Researcher: The target is a DUF2314 domain-containing protein from Rhizobiaceae: MRFAIDILDEAGNNRIYIGVPLGIAEGKLRVQLKDGEAKFDVHRITDWFQIDQAQPQGRGKLIA

The starting nanobody is: EVQLVESGGGLVQPGGSLRLSCAASGFFFGYGAMSWVRQAPGKGLEWVATIIQRVGYIDYVDSVKGRFTISRDNAKKSLYLQMNSLRAEDTAVYYCAAYLFRGFLGGGDGDYRGQGTLVTVSS

The two are predicted to dock like this:
């Protein structure tokens, strides 16, 4: 189950990451990327959607 | 207004090839995630392939890997699906779909799907 995750970095640039969400803890989303695991501050996630489904869900549904 | 218009469907024999096109308008074409989805007669929607140009991402459903190629032409604002080695089970209405990331310049908000183009693979 792969997602595209749009992150707003501290410089104000949007960065898109592709990976599998592993969970949320301590205000961070853990994601398995192609080259390893990453953690993203939840408040910097501006958008995401599931790539491999026929009808993508609405924005932000994995993060409350 | 976002519009997606598919074309290129038709009747083809097993083993044959078709190239589907999707003309896009009403958004900044380079920023969206673009997909092909299909619906076989009497079945639900099935994801086929996705391209996200900004990060160089392409992936396919396992049943079409090695046979189908998704691509895009930013100058023509068009998405393509080259379908080779077609099989009867590829018979479906094929839809072009777009997901526009929130906040990107000139884009909309949400996901969009065209009207579809019919591909029939039959002897």
């Amino acid at each position: 189950m792969r997602f595209a995750i749009d992150i707003l970095d501290e410089a104000g640039n949007n960065r898109i990451y592709i990976g599998v969400p592993l969970g949320i803890a301590e205000g961070k989303l853990r994601v398995q990327l192609k080259d390893g695991e990453a953690k993203f501050d939840v408040h910097r996630i501006t958008d995401w959607f599931q790539i491999d489904q026929a009808q993508p869900q609405g924005r932000g549904k994995l993060i409350a | 207004e976002v519009q997606l218009v598919e074309s290129g469907g038709g009747l083809v024999q097993p083993g044959g090839s078709l190239r589907l096109s999707c003309a896009a308008s009403g958004f900044f074409f380079g920023y969206g995630a673009m997909s092909w989805v299909r619906q076989a007669p009497g079945k639900g929607l099935e994801w086929v392939a996705t391209i996200i140009q900004r990060v160089g991402y392409i992936d396919y459903v396992d049943s079409v890997k090695g046979r189908f190629t998704i691509s895009r032409d930013n100058a023509k604002k068009s998405l393509y699906l080259q379908m080779n080695s077609l099989r009867a089970e590829d018979t479906a209405v094929y839809y072009c779909a777009a997901y526009l990331f929130r906040g990107f310049l000139g884009g909309g908000d949400g996901d969009y799907r065209g009207q579809g183009t019919l591909v029939t693979v039959s002897s």

Modeller: Every structure and outcome here is a computed prediction, not a laboratory measurement.

Researcher: How does Y31N/R54K/V55P bind compared with the start?

Modeller: Binder Tyr31 has no steady contact, Arg54 hydrogen-bonds to target Asn14's backbone and touches Ile16, and Val55 rests on target Ile16 and Ile18. The mutant is predicted to bind more tightly and becomes the current lead. Asn31 remains uninvolved, Lys54 only grazes target Ile16, and Pro55 keeps both isoleucine contacts. Binder Phe104 newly meets target Asp6, Asn14 and Ile16, which may explain the gain.

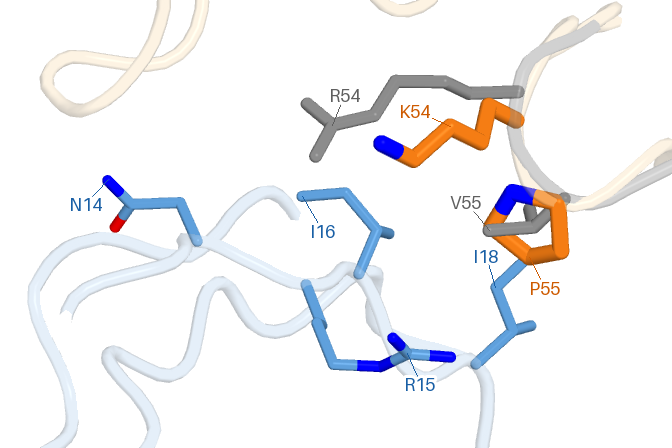
V55P and R54K near target Asn14, Ile16 and Ile18, with old side chains gray, new ones orange and target residues blue. Dashes in these pictures mark polar contacts in a single prediction; the text goes by what most predictions agree on, which may be fewer bonds.

Researcher: What's the effect of Y99F/R102K/G103L?

Modeller: Binder Tyr99 hydrogen-bonds to target Asp47 and Trp48's backbone and lies against Phe49. Arg102 salt-bridges target Asp47, and Gly103's backbone bonds to target Asn14. Negative, strongly so in the prediction. No reliable pose emerges. Losing tyrosine's hydroxyl may matter, but the swaps can't be separated.

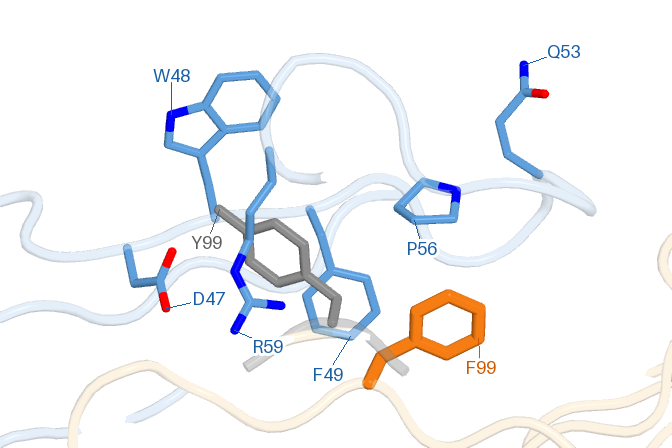
Y99F near target Asp47, Trp48 and Phe49.

Researcher: Is D59E/Y99L/D109I beneficial, detrimental or neutral?

Modeller: Besides Tyr99, this replaces the binder aspartates paired with target Arg2 and Arg59, respectively. It is predicted to be highly detrimental. The binding mode is uncertain, but leucine and isoleucine side chains cannot supply the old polar bonds, a plausible cost.

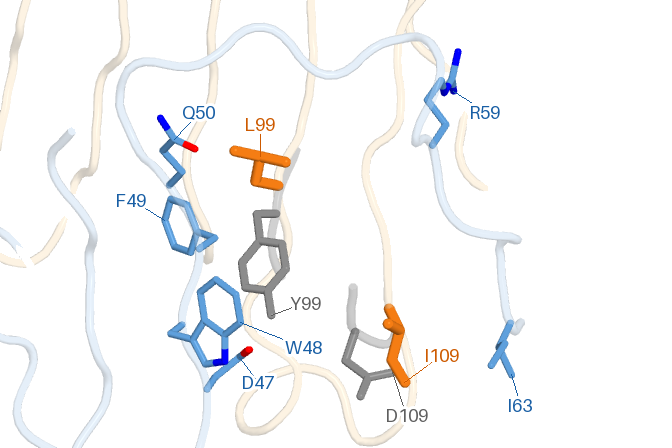
Y99L and D109I near target Asp47, Phe49 and Arg59.

Researcher: Would I regret ordering I52M/D109W?

Modeller: Binder Ile52 brushes target Ala4, Ile18 and Ile51, while Asp109 pairs with target Arg59. Probably; predicted binding gets much worse. The complex is unresolved, though removing Asp109's charge is again a suspect.

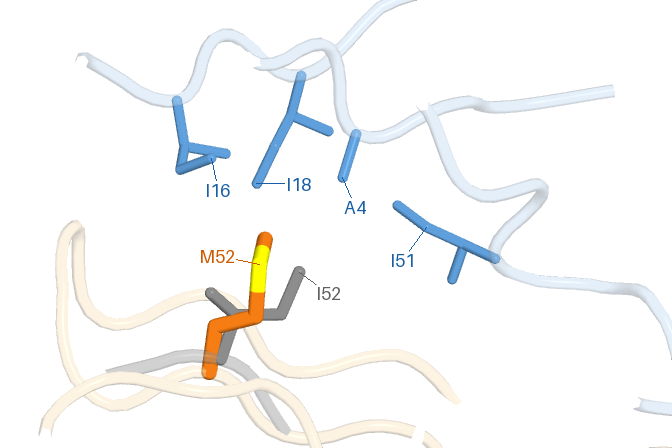
I52M overlaid on the current lead's pose, near target Ala4, Ile18 and Ile51.

Researcher: Would K54W/D59E/D111M be worth keeping?

Modeller: Binder Lys54 grazes target Ile16, Asp59 pairs with target Arg2, and Asp111 lies against target Pro56 and Gln57. No, predicted binding declines. Without a dependable pose, the contacts don't explain why.

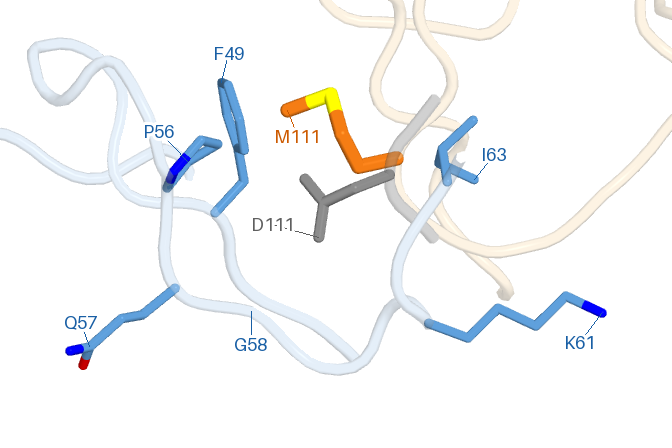
D111M near target Pro56 and Gln57.

Researcher: How does Y99I/R102Y compare with the current lead?

Modeller: Both original binder residues, in CDR3, bond to target Asp47. The mutant is predicted to bind far more weakly. Its placement is unclear, but giving up both a hydrogen bond and a salt bridge to that aspartate probably hurts.

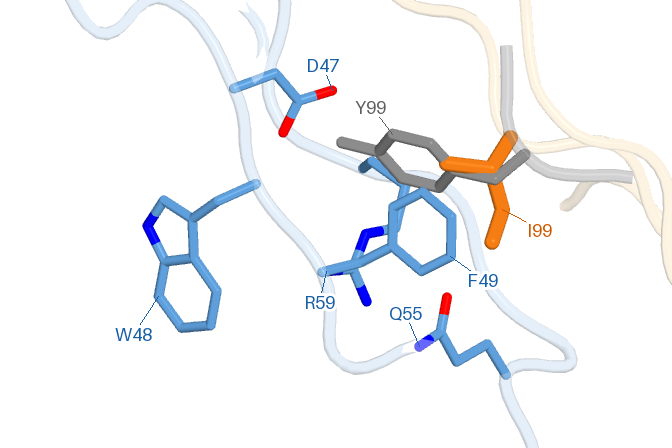
Y99I near target Asp47, Trp48 and Phe49.

Researcher: What's the effect of Y99R/G103N?

Modeller: Binder Tyr99 engages target Asp47, Trp48 and Phe49, and Gly103 bonds to target Asn14. Neutral, as predicted, so the current lead stays. The pose shifts: Arg99 meets target Phe49 and Pro56 and bonds to Gln50's backbone, while Asn103 hydrogen-bonds to target Asp6 and Asn14. These gains may be offset by tyrosine's lost bonds and by Arg99 approaching the like-charged target Arg59.

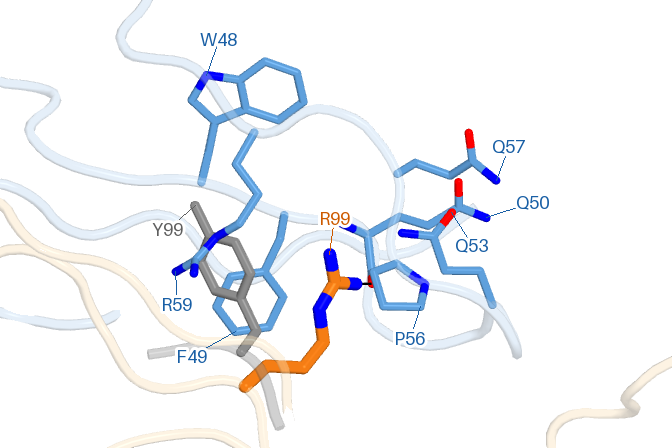
Y99R near target Phe49, Gln50, Pro56 and Arg59.

Researcher: Choose a label for I52E/D59G/R102F: beneficial, detrimental or neutral.

Modeller: Binder Ile52 borders a hydrophobic patch, while Asp59 and Arg102 pair with target Arg2 and Asp47. Detrimental, by a large predicted margin. There is no trustworthy structure, but removing salt bridges while putting a charge beside nonpolar residues is likely costly.

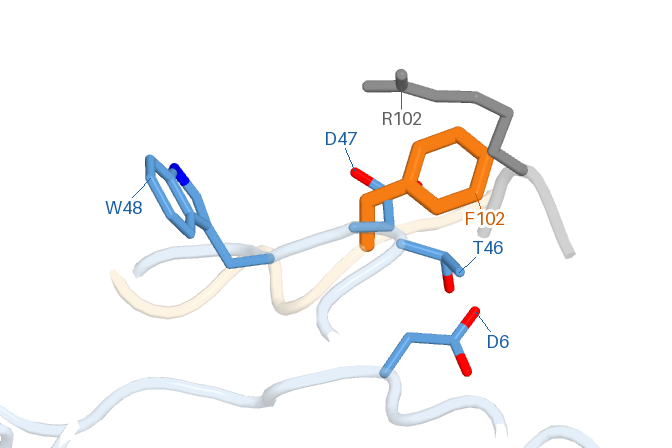
R102F overlaid on the current lead's pose, near target Thr46 and Asp47.

Researcher: Is Y99S/R102S/D111E something I'd regret ordering?

Modeller: Binder Tyr99 and Arg102 hold target Asp47, and Asp111 touches target Pro56 and Gln57. Probably; modelled binding falls sharply. The nanobody finds no convincing position, perhaps because serines are too short to replace the tyrosine and arginine.

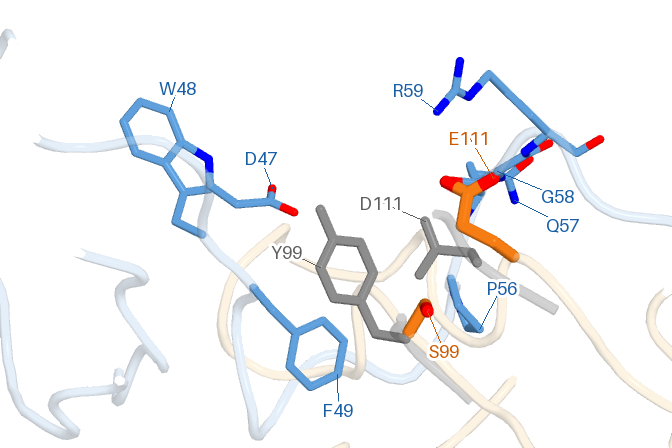
Y99S and D111E overlaid on the current lead's pose, near target Asp47, Phe49 and Pro56.

Researcher: If adopted, would P55G/Y57V/D111Y be worth keeping?

Modeller: Binder Pro55 and Tyr57 together cover target Ile16, Ile18 and Ile51. Tyr57 also bonds to target Arg2, and Asp111 meets target Pro56 and Gln57. No, predicted binding declines steeply. No clear pose results; the smaller CDR2 residues may leave those isoleucines exposed.

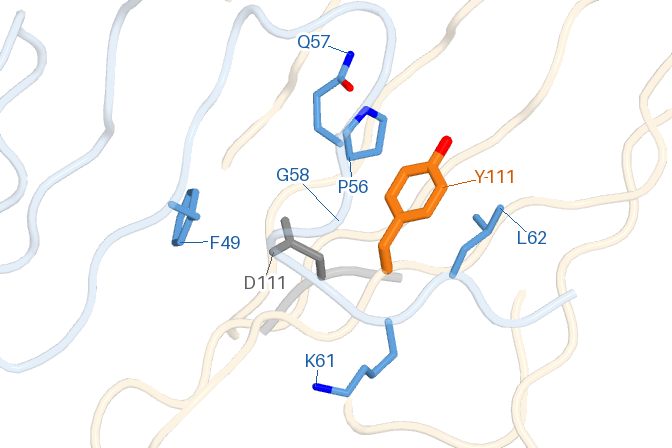
D111Y near target Pro56 and Gln57.

Researcher: Describe how F101V/G103D/Y112E binds relative to the current lead.

Modeller: Binder Phe101 sits on target Ala4, Ile16, Asp47 and Phe49, Gly103 bonds to target Asn14, and Tyr112 touches target Gly60. Binding is expected to be far weaker. The geometry is unreliable, but valine may underfill the ring's site, and Asp103 could repel target Asp6.

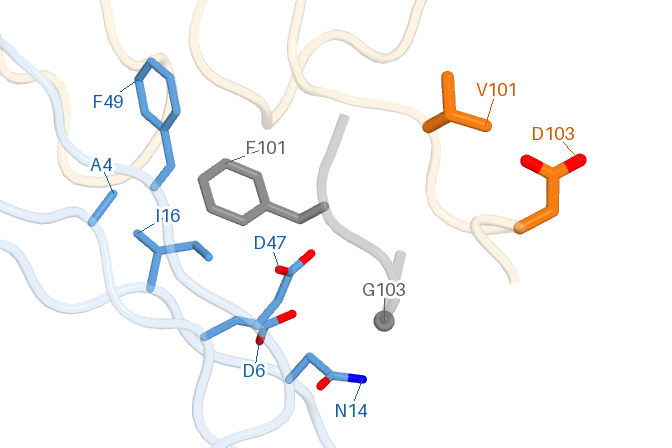
F101V and G103D overlaid on the current lead's pose, near target Asp6, Asn14, Ile16 and Phe49.

Researcher: What does Y99R/G103R do to binding?

Modeller: Binder Tyr99 contacts target Asp47, Trp48 and Phe49, and Gly103 offers target Asn14 only its backbone. Positive, by the prediction, making this the current lead. In a shifted pose, Arg99 lies against target Phe49 and Arg59, despite the like charge, and bonds to Gln57's backbone. Arg103 touches target Asn14 and salt-bridges Asp6. This mutant differs from Y99R/G103N only at 103, so that salt bridge is the likely advantage.

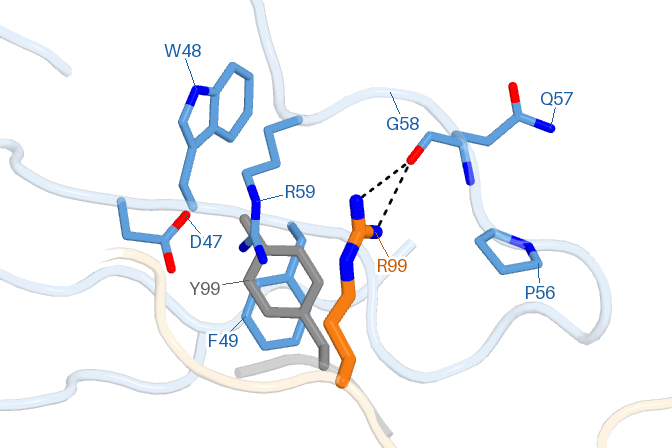
Y99R near target Phe49, Gln57 and Arg59.

Researcher: Beneficial, detrimental or neutral: I52V?

Modeller: Binder Ile52 now leans on target Ile51. The swap is predicted to be beneficial and is carried forward. Val52 meets target Ile18 instead. Binder Tyr57 regains its bond to target Arg2 and Phe101 its contact with target Ala4, both lost in the pose shift, though binder Asp59 loses its salt bridge. The smaller side chain may let its neighbours settle closer.

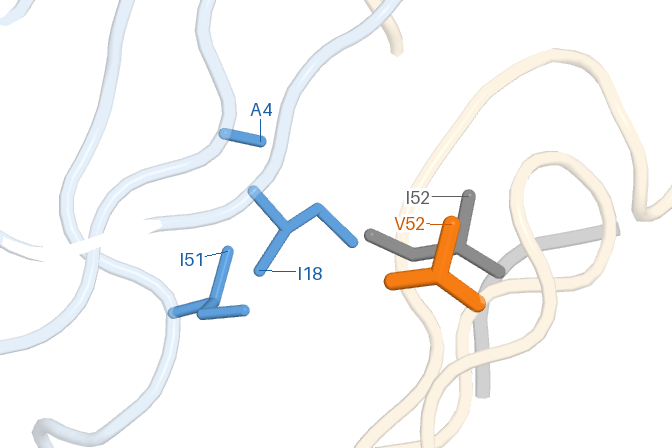
I52V near target Ala4, Ile18 and Ile51.

Researcher: Would I regret ordering R99E/L100G/G110F?

Modeller: Binder Arg99 contacts target Phe49, Gln57 and Arg59. Leu100's backbone bonds to that target arginine, and Gly110 skims it. Probably; predicted binding is much worse. No pose is well supported. Glutamate might seem a natural partner for target Arg59, but lost packing or an altered loop shape could outweigh any attraction.

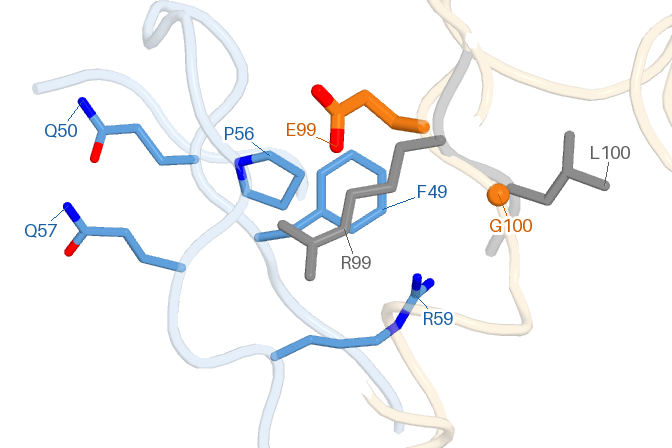
R99E and L100G overlaid on the current lead's pose, near target Phe49, Gln57 and Arg59.

Researcher: Would S35R/L100Y/D111G be worth keeping?

Modeller: Binder Ser35 just reaches target Ile51, Leu100's backbone bonds to target Arg59, and Asp111 rests on target Pro56. No, computed binding drops greatly. The arrangement is uncertain, though a bulky, charged arginine may fit poorly beside target Ile51.

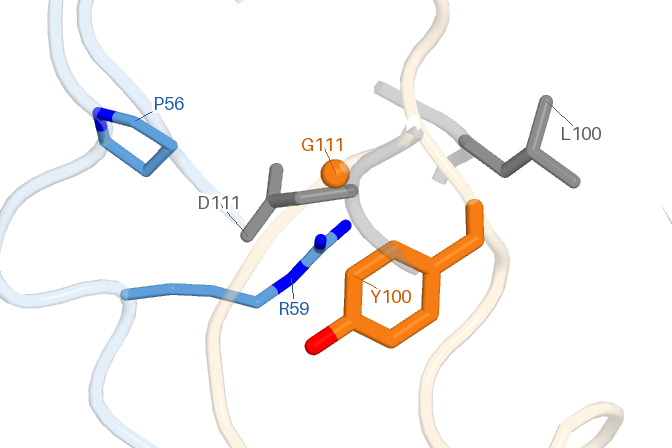
L100Y and D111G overlaid on the current lead's pose, near target Pro56 and Arg59.

Researcher: How does N31G/P55V/D111V bind compared with the current lead?

Modeller: Binder Asn31 has no lasting contact, Pro55 covers target Ile16 and Ile18, and Asp111 touches target Pro56. The mutant is predicted to bind more tightly and becomes the current lead. These positions keep the same contacts, while binder Val52, Lys54 and Phe101 gain packing against target Ile51, Ile16 and Asp6, respectively. Tyr57's bond to target Arg2 and Arg99's packing against target Arg59 disappear. Valine may suit the target's nonpolar Pro56 better than aspartate does, but no single swap can be credited.

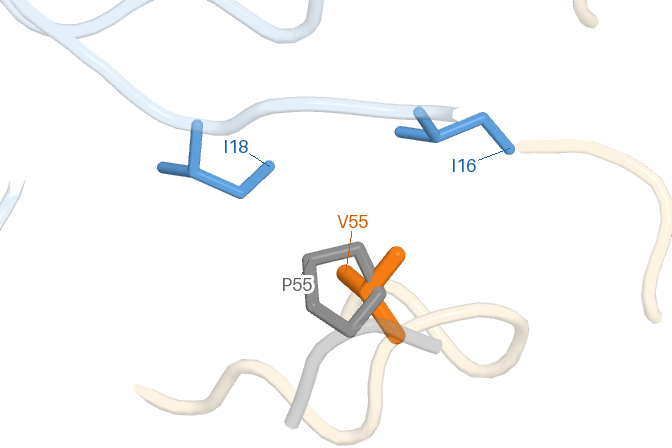
P55V near target Ile16 and Ile18.

Researcher: Which design is best overall?

Modeller: That one, which is Y31G/I52V/R54K/Y99R/G103R/D111V relative to the start. It is predicted to bind far better than the starting nanobody, with moderate confidence in its interface: EVQLVESGGGLVQPGGSLRLSCAASGFFFGGGAMSWVRQAPGKGLEWVATIVQKVGYIDYVDSVKGRFTISRDNAKKSLYLQMNSLRAEDTAVYYCAARLFRRFLGGGDGVYRGQGTLVTVSS

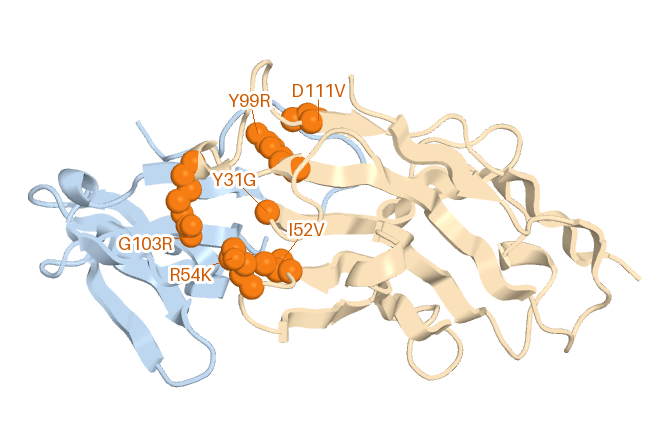
The final complex, with the target pale blue, the binder pale orange and side chains that differ from the start as orange spheres.

Researcher: What does this target want from a binder?

Modeller: The predictions favor hydrophobic cover for its strands. Binder Val52, Val55 and Tyr57 shield target Ile16, Ile18 and Ile51, and Phe101's ring spans target Ala4, Ile16 and Phe49. Framework Trp47, never varied, bonds to target Ile51's backbone and lies along the following loop.

In CDR3, they favor arginine at 103 facing target Asp6, arginine at 102 beside target Asp47, and a large hydrogen-bond donor, arginine or tyrosine, at 99 against target Phe49. Valine at 111 fits against target Pro56.

They disfavor acidic residues at binder positions 52, 99 and 103, shrinking the aromatics at 57 and 101, and replacing Arg102 or Asp109. Each of these warnings comes from combined swaps, so the blame on any one position remains an inference.